# Reading a minibinder interface: ribosomal RNA methyltransferase H

The target, ribosomal RNA large subunit methyltransferase H from Bacillota: MYNINIICIGKLKERYLTEACGEYLKRLNAYCSIKIIELDEYRITKSHEADIKTAVKIEGERIIKKIPPASFTIGMFIDGKQLSSSAFADKISKTALNKSSTINFIIGGSYGLSDNVRKVCDEIISLSPMTFPHQLFRIILLEQLYRAFTILNGGSYHK

The starting binder, 63 residues long: MTKEQKEVVDELIENLEELKELRKGNFSDEEFNKIFKEIAKKFEKAFGILPSSLLIFIILKFS

Computed backbone of the complex, before any changes:
Amino acid sequence: MYNINIICIGKLKERYLTEACGEYLKRLNAYCSIKIIELDEYRITKSHEADIKTAVKIEGERIIKKIPPASFTIGMFIDGKQLSSSAFADKISKTALNKSSTINFIIGGSYGLSDNVRKVCDEIISLSPMTFPHQLFRIILLEQLYRAFTILNGGSYHK
Amino acid sequence: MTKEQKEVVDELIENLEELKELRKGNFSDEEFNKIFKEIAKKFEKAFGILPSSLLIFIILKFS
Repeated sequence: MYNINIICIGKLKERYLTEACGEYLKRLNAYCSIKIIELDEYRITKSHEADIKTAVKIEGERIIKKIPPASFTIGMFIDGKQLSSSAFADKISKTALNKSSTINFIIGGSYGLSDNVRKVCDEIISLSPMTFPHQLFRIILLEQLYRAFTILNGGSYHK
Repeated sequence: MTKEQKEVVDELIENLEELKELRKGNFSDEEFNKIFKEIAKKFEKAFGILPSSLLIFIILKFS
């Protein structure tokens, strides 16, 4: 009874990424109802600080509009609380039991996430101390979700 | 393993070390794609492994 939304900025631009995403979604459908909500990047031509702030703010507004009511929202931030795979699995199960069975994961675009998104998140977590490119991170999050569900169902996938 | 297969595995090992250095905060999608796409094509030719399957394997090694 898990409803998982991945709310993210941008499209996967390589066939190997879309195919890997599809494989993980297929695997995850054994454990949850999962969907990817792709939102448009705000494109800038020059990377001046003011232009980046505008892009992140507009992208943040797009994200906030897609957060369903009565759900639990987790922001994927590099400075978030770092969780092991087993702690992440425990977080998912306890959130579904005690908070909401609808759980949203927020992934920002190339320039990160705005403070307005951080403010609406119920929790901020990190699955790695190092950064990943945003398209690749979507696949990594799907892997970590699959691992979490196999842990919750007594599987040996986690190693 | 054939000589070609061994060369592709050695190249993967080198590319994984390069990816470890890129993870230190300079890692763009374009930079990953540049490194990954060439080795994935060689792996598909040498082993019959799809690029998406190789990616899934690499992500397992990252975790």

In the starting model, binder helices 2 and 3 flanked target Y16, and helix 3 also lay against target A20, Y24, I139, I140 and E143. The end of helix 1, the following loop and the start of helix 2 met the target stretch from M130 to L136.

Every structure here, and every gain, loss or tie, was computed rather than measured. Each step modified the best design so far, called the reference.

## 1. L12A + N15E

This pair was computed to be strongly unfavorable. Neither helix 1 residue had steadily touched the target, yet the variant had no reliable binding pose. Contacts do not explain this, although trimming leucine might have loosened the binder's own fold.

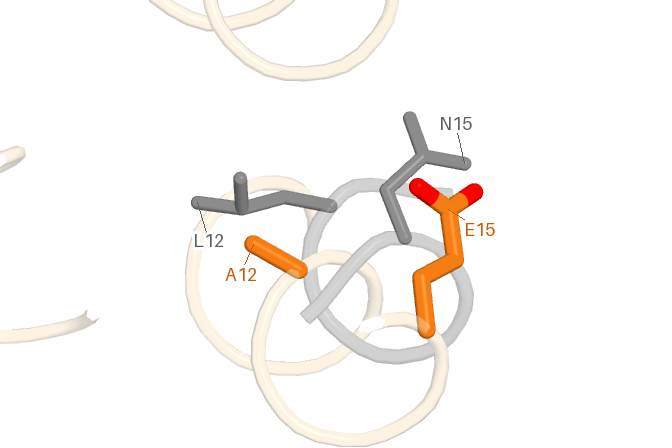
L12A + N15E, with no target residue near enough to draw; close-ups show old side chains gray, new ones orange and target residues blue. Only one of the repeated predictions is pictured each time, with dashes for its possible hydrogen bonds; the text follows the consensus of the predictions, so the two can differ.

## 2. G25L + F32T

The prediction put G25L + F32T far behind, with no dependable pose. Binder G25, in the loop, had grazed target T131, while F32 in helix 2 had rested on target Y16 and L136. Threonine offers much less nonpolar surface, and leucine may have restricted a turn that suited glycine.

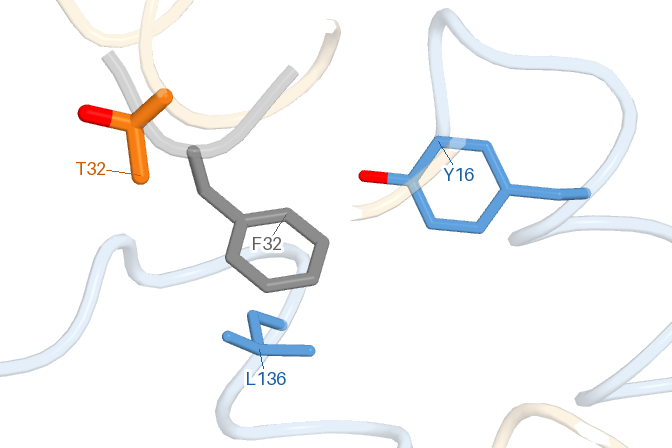
F32T with target Y16 and L136.

## 3. D29E + F62M

With D29E + F62M, the modelled interaction got weaker. In helix 2, binder D29 had hydrogen-bonded to the backbone of target H134, Q135 and L136. The longer glutamate lost the L136 bond, suggesting a poorer fit. Position 62, in helix 3, only brushed target F132 before and after.

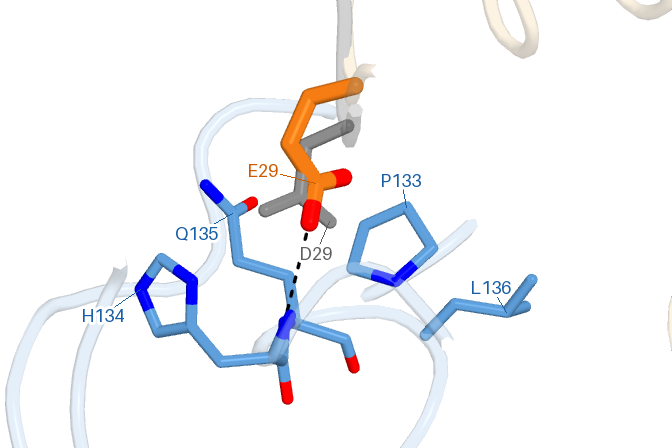
D29E with target P133, H134, Q135 and L136.

## 4. N33H + S63F

These substitutions were computed to be favorable, and the variant became the reference. In helix 2, histidine kept asparagine's hydrogen bond to target Y16 and added packing against it. At the binder's C-terminus, phenylalanine replaced a scarcely engaged serine, covering target F132 and I140 and hydrogen-bonding to R147 through the backbone. The added packing plausibly outweighed a lost salt bridge between binder K37 and target E14.

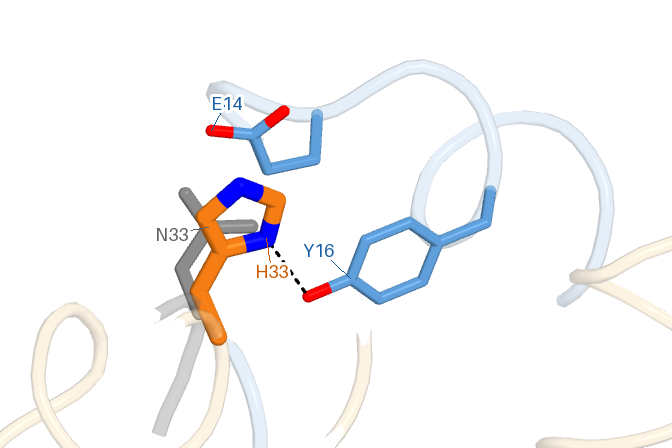
N33H with target E14 and Y16.

## 5. D29F + F63Q

D29F + F63Q came out about level in the prediction, so the reference stayed. Binder F29 gave up aspartate's hydrogen bonds but packed more widely, reaching target E14, L17 and L136. Binder Q63 traded aromatic packing for a hydrogen bond to target Q144. Gains and losses may have cancelled.

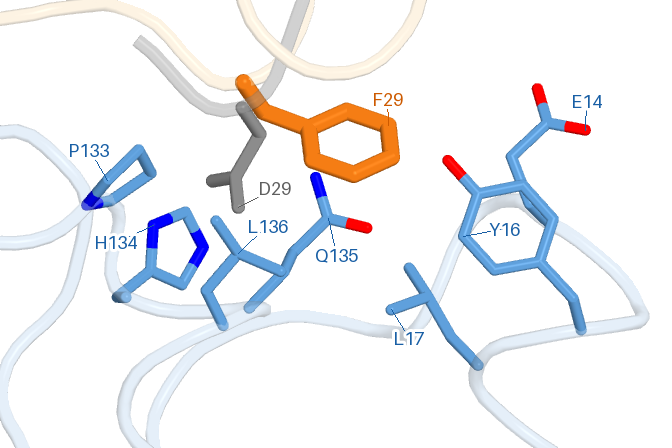
D29F with target E14, L17 and P133 through L136.

## 6. F27Y + F32E

This combination was computed to be highly unfavorable, and no convincing pose emerged. Binder F27, in the loop, had contacted target F132, P133 and L136, and binder F32 also touched L136. Adding a hydroxyl and a charge to this nonpolar cluster probably made it costly to bury.

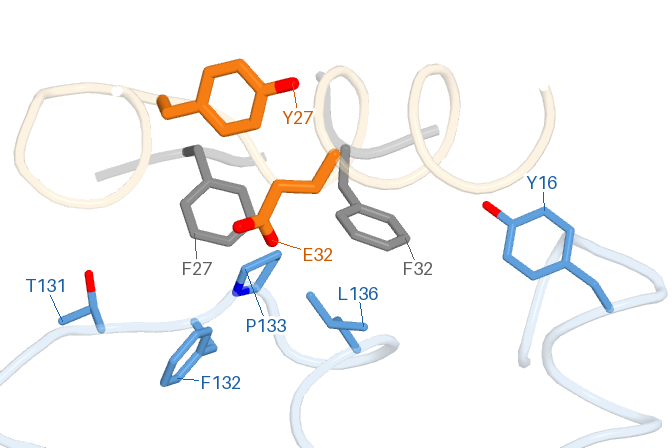
F27Y + F32E, overlaid on the earlier pose, with target Y16, F132, P133 and L136.

## 7. R23Y + I56P

R23Y + I56P fell far behind in the prediction and lacked a reliable pose. Binder R23, in helix 1, had leaned on target M130, and binder I56 on target A20, E23 and Y24. Proline cannot donate a backbone hydrogen bond and may have distorted helix 3, though tyrosine's share is unknown.

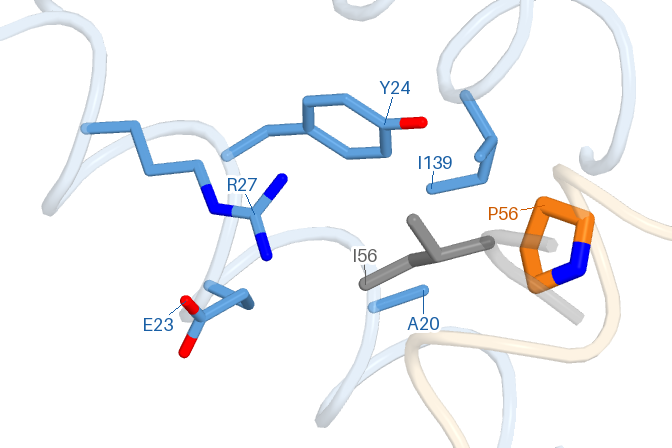
I56P with target A20, E23 and Y24.

## 8. R23G + L60R

The modelled interaction got stronger with R23G + L60R, which were carried forward. Binder G23 lost the packing on target M130 but made a backbone-to-backbone hydrogen bond with target T131, which binder G25 now also bonded. Removing the side chain may have allowed a closer approach.

In helix 3, leucine had packed only on target Y157. Arginine kept that contact, lay against the oppositely charged target E143, and added hydrogen bonds involving the backbone with target R147 and Y157.

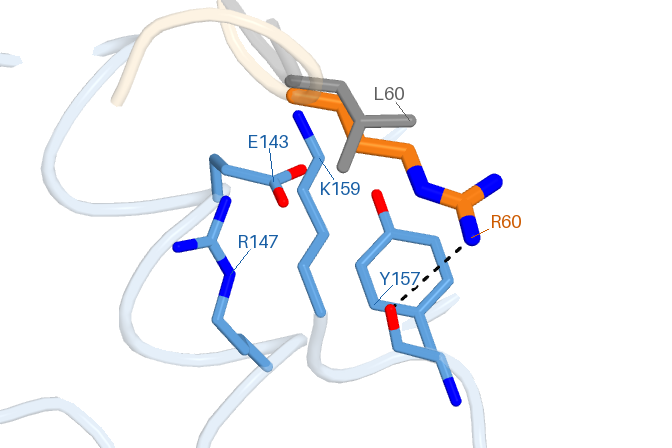
L60R with target E143, R147 and Y157.

## 9. L55E + I56T

The computed effect of L55E + I56T was very unfavorable, leaving no trustworthy pose. These helix 3 residues had covered target Y16, A20, E23 and Y24. Making both polar likely removed much of the face that held the helix in place.

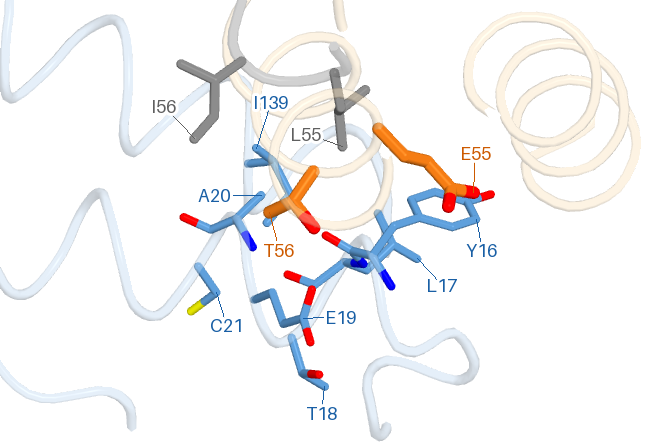
L55E + I56T, overlaid on the earlier pose, with target Y16, L17, A20 and I139.

## 10. G23T + R60F

This variant came out behind in the prediction. Binder T23 only skimmed target M130 and F132, and the hydrogen bonds to target T131 disappeared. Binder F60 packed on target Y157 and K159 but lost E143 and R147. Both sites thus gave up contacts gained in step 8.

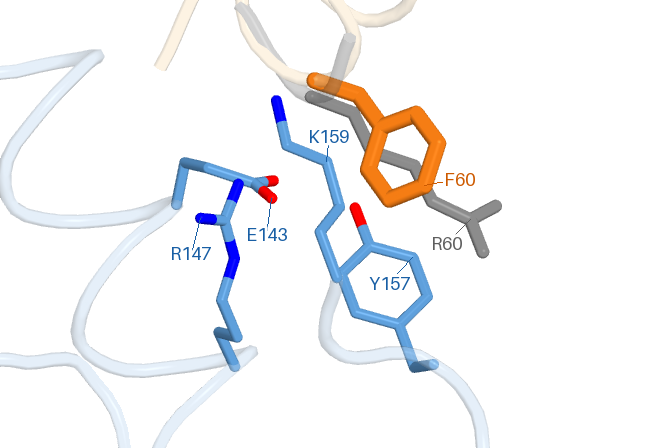
R60F with target E143, R147, Y157 and K159.

## 11. G23A + F63I

The modelled interaction was essentially unchanged by G23A + F63I, and the reference was kept. Alanine exchanged the hydrogen bond with target T131 for packing on M130. Isoleucine touched target I140 instead of M130 and F132. Each position apparently had more than one workable arrangement.

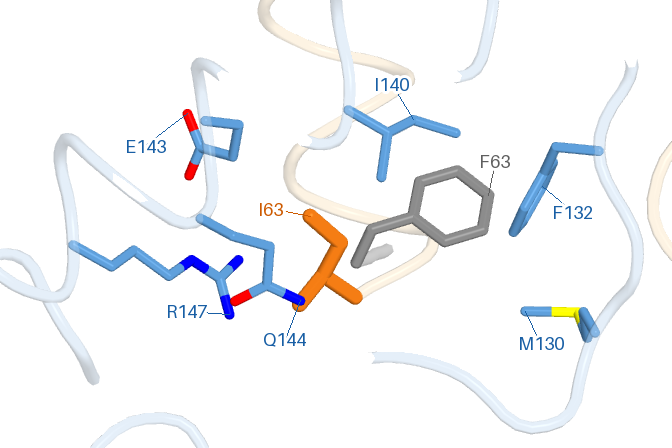
F63I with target M130, F132, I140 and Q144.

## 12. K20I + S52D

With K20I + S52D, the modelled interaction got much weaker. Binder I20, in helix 1, packed on target M130, which lysine had only grazed. In helix 3, however, serine had nestled against target Y16, E19 and A20, whereas aspartate hardly touched E19, perhaps because like charges repel. The bonds to target T131 also vanished.

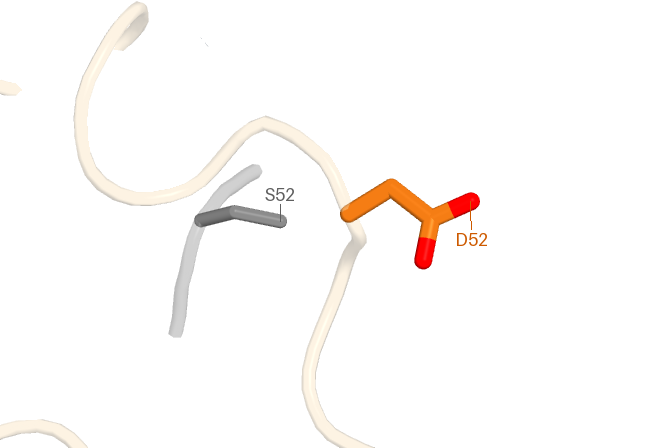
S52D, with the old binder overlaid on the new pose and no target residue near enough to draw.

## 13. D29W + I59E

D29W + I59E were computed to be strongly unfavorable, with no credible pose. Tryptophan could not reproduce binder D29's hydrogen bonds, but neither could phenylalanine in the neutral step 5. Suspicion therefore also falls on helix 3, where glutamate replaced an isoleucine lying against nonpolar target I139 and I140 and acidic E143.

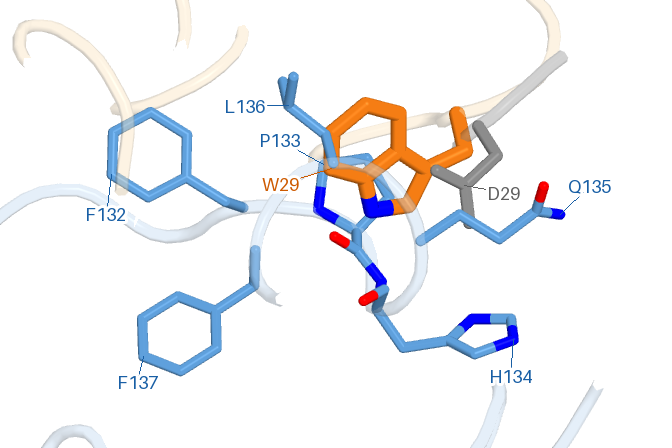
D29W, overlaid on the earlier pose, with target F132 through F137.

## 14. F36L + I59K

The prediction placed F36L + I59K far behind, without a dependable pose. Leucine removed a helix 2 ring that had rested on target Y16. Lysine could in principle pair with target E143, but burying its charge beside target I139 and I140 may have cost more.

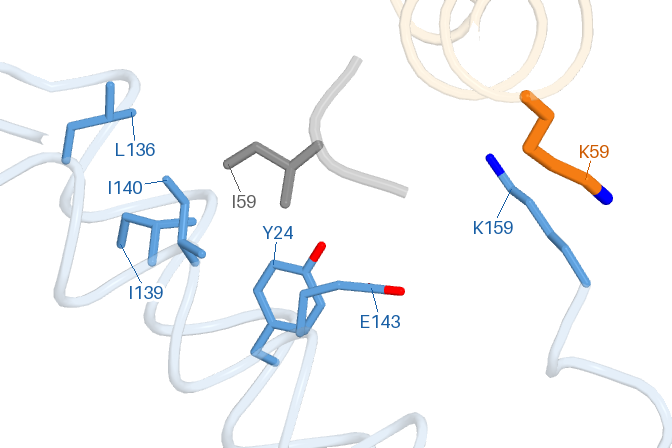
I59K, overlaid on the earlier pose, with target I139, I140 and E143.

## 15. N26M + L55F

These substitutions made the modelled interaction much weaker. Binder loop residue 26 lost its faint touch on target T131. Binder F55 extended leucine's contact with target Y16 to L17, A20, L136 and I139, but hydrogen bonds to target T131 and the H134 backbone were lost. The larger ring may have shifted the binder: more packing is not necessarily better.

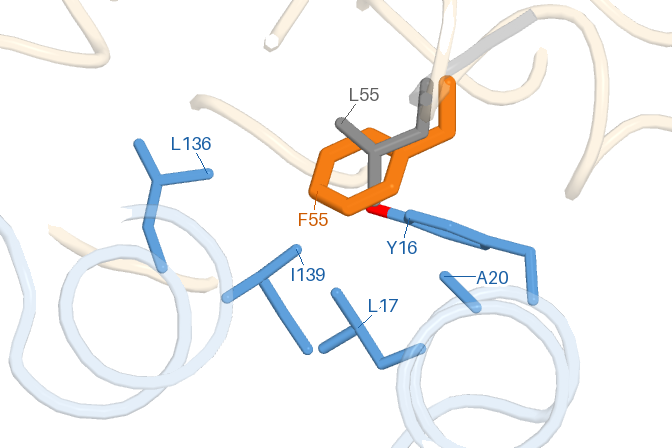
L55F with target Y16, L17, A20, L136 and I139.

## 16. I59F + R60K

I59F + R60K came out far behind in the prediction. Binder F59 touched the same target residues as isoleucine, I139, I140 and E143, so its bulk reached nothing new and may have crowded them. Binder K60 retained the positive charge but lost arginine's packing on target E143 and hydrogen bond to the Y157 backbone.

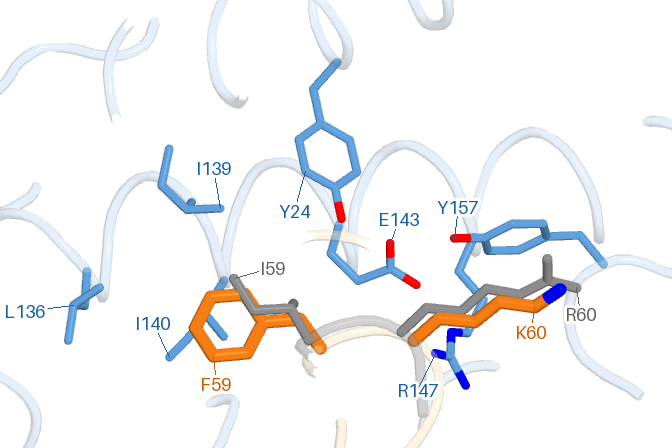
I59F + R60K with target I139, I140, E143, R147 and Y157.

## 17. S52A + I59A

This pair was computed to be favorable and became the reference. Binder A52 preserved serine's contacts with target Y16, E19 and A20. Binder A59 touched only target E143, while binder L55 picked up target I139 and binder F63 regained I140. Alanine favors helices, and the smaller residue at 59 may have let its neighbors settle closer.

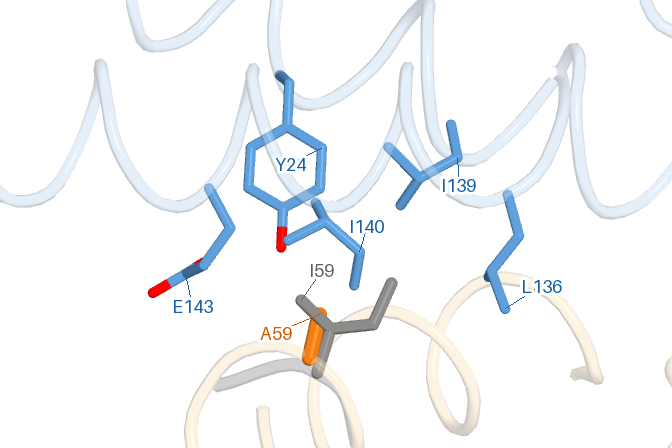
I59A with target I139, I140 and E143.

## What the target wants

The best design combined R23G + N33H + S52A + I59A + L60R + S63F and came out far ahead of the start in the prediction, with a confidently modelled interface.

Its sequence: MTKEQKEVVDELIENLEELKELGKGNFSDEEFHKIFKEIAKKFEKAFGILPASLLIFIARKFF

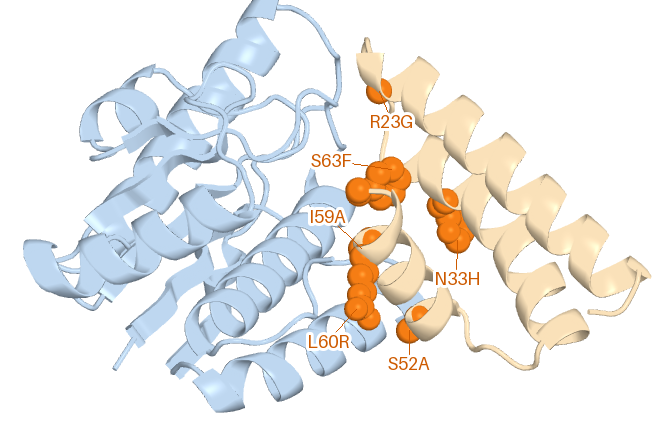
The final complex, with the target pale blue, the binder pale orange and side chains that differ from the start as orange spheres.

Substitutions always came in pairs, so preferences at single positions are inferences. The predictions favor a largely nonpolar center: binder F32, H33, F36 and L55 around target Y16, I56 against target A20 and Y24, and F27 on target P133 and L136. They also favor small side chains at binder 52 and 59.

Around this center, the models favor glycines at binder 23 and 25 bonding to target T131, aspartate at 29 meeting the backbone of target H134 to L136, and arginine at 60 beside target E143 and Y157. Phenylalanine at 63 covered target M130, F132 and I140. Some alternatives at binder 23, 29 and 63 appeared in neutral pairs, suggesting latitude there.

The predictions argue against charges at binder 32, 52, 55 and 59, large rings at 55 and 59, and proline or threonine at 56.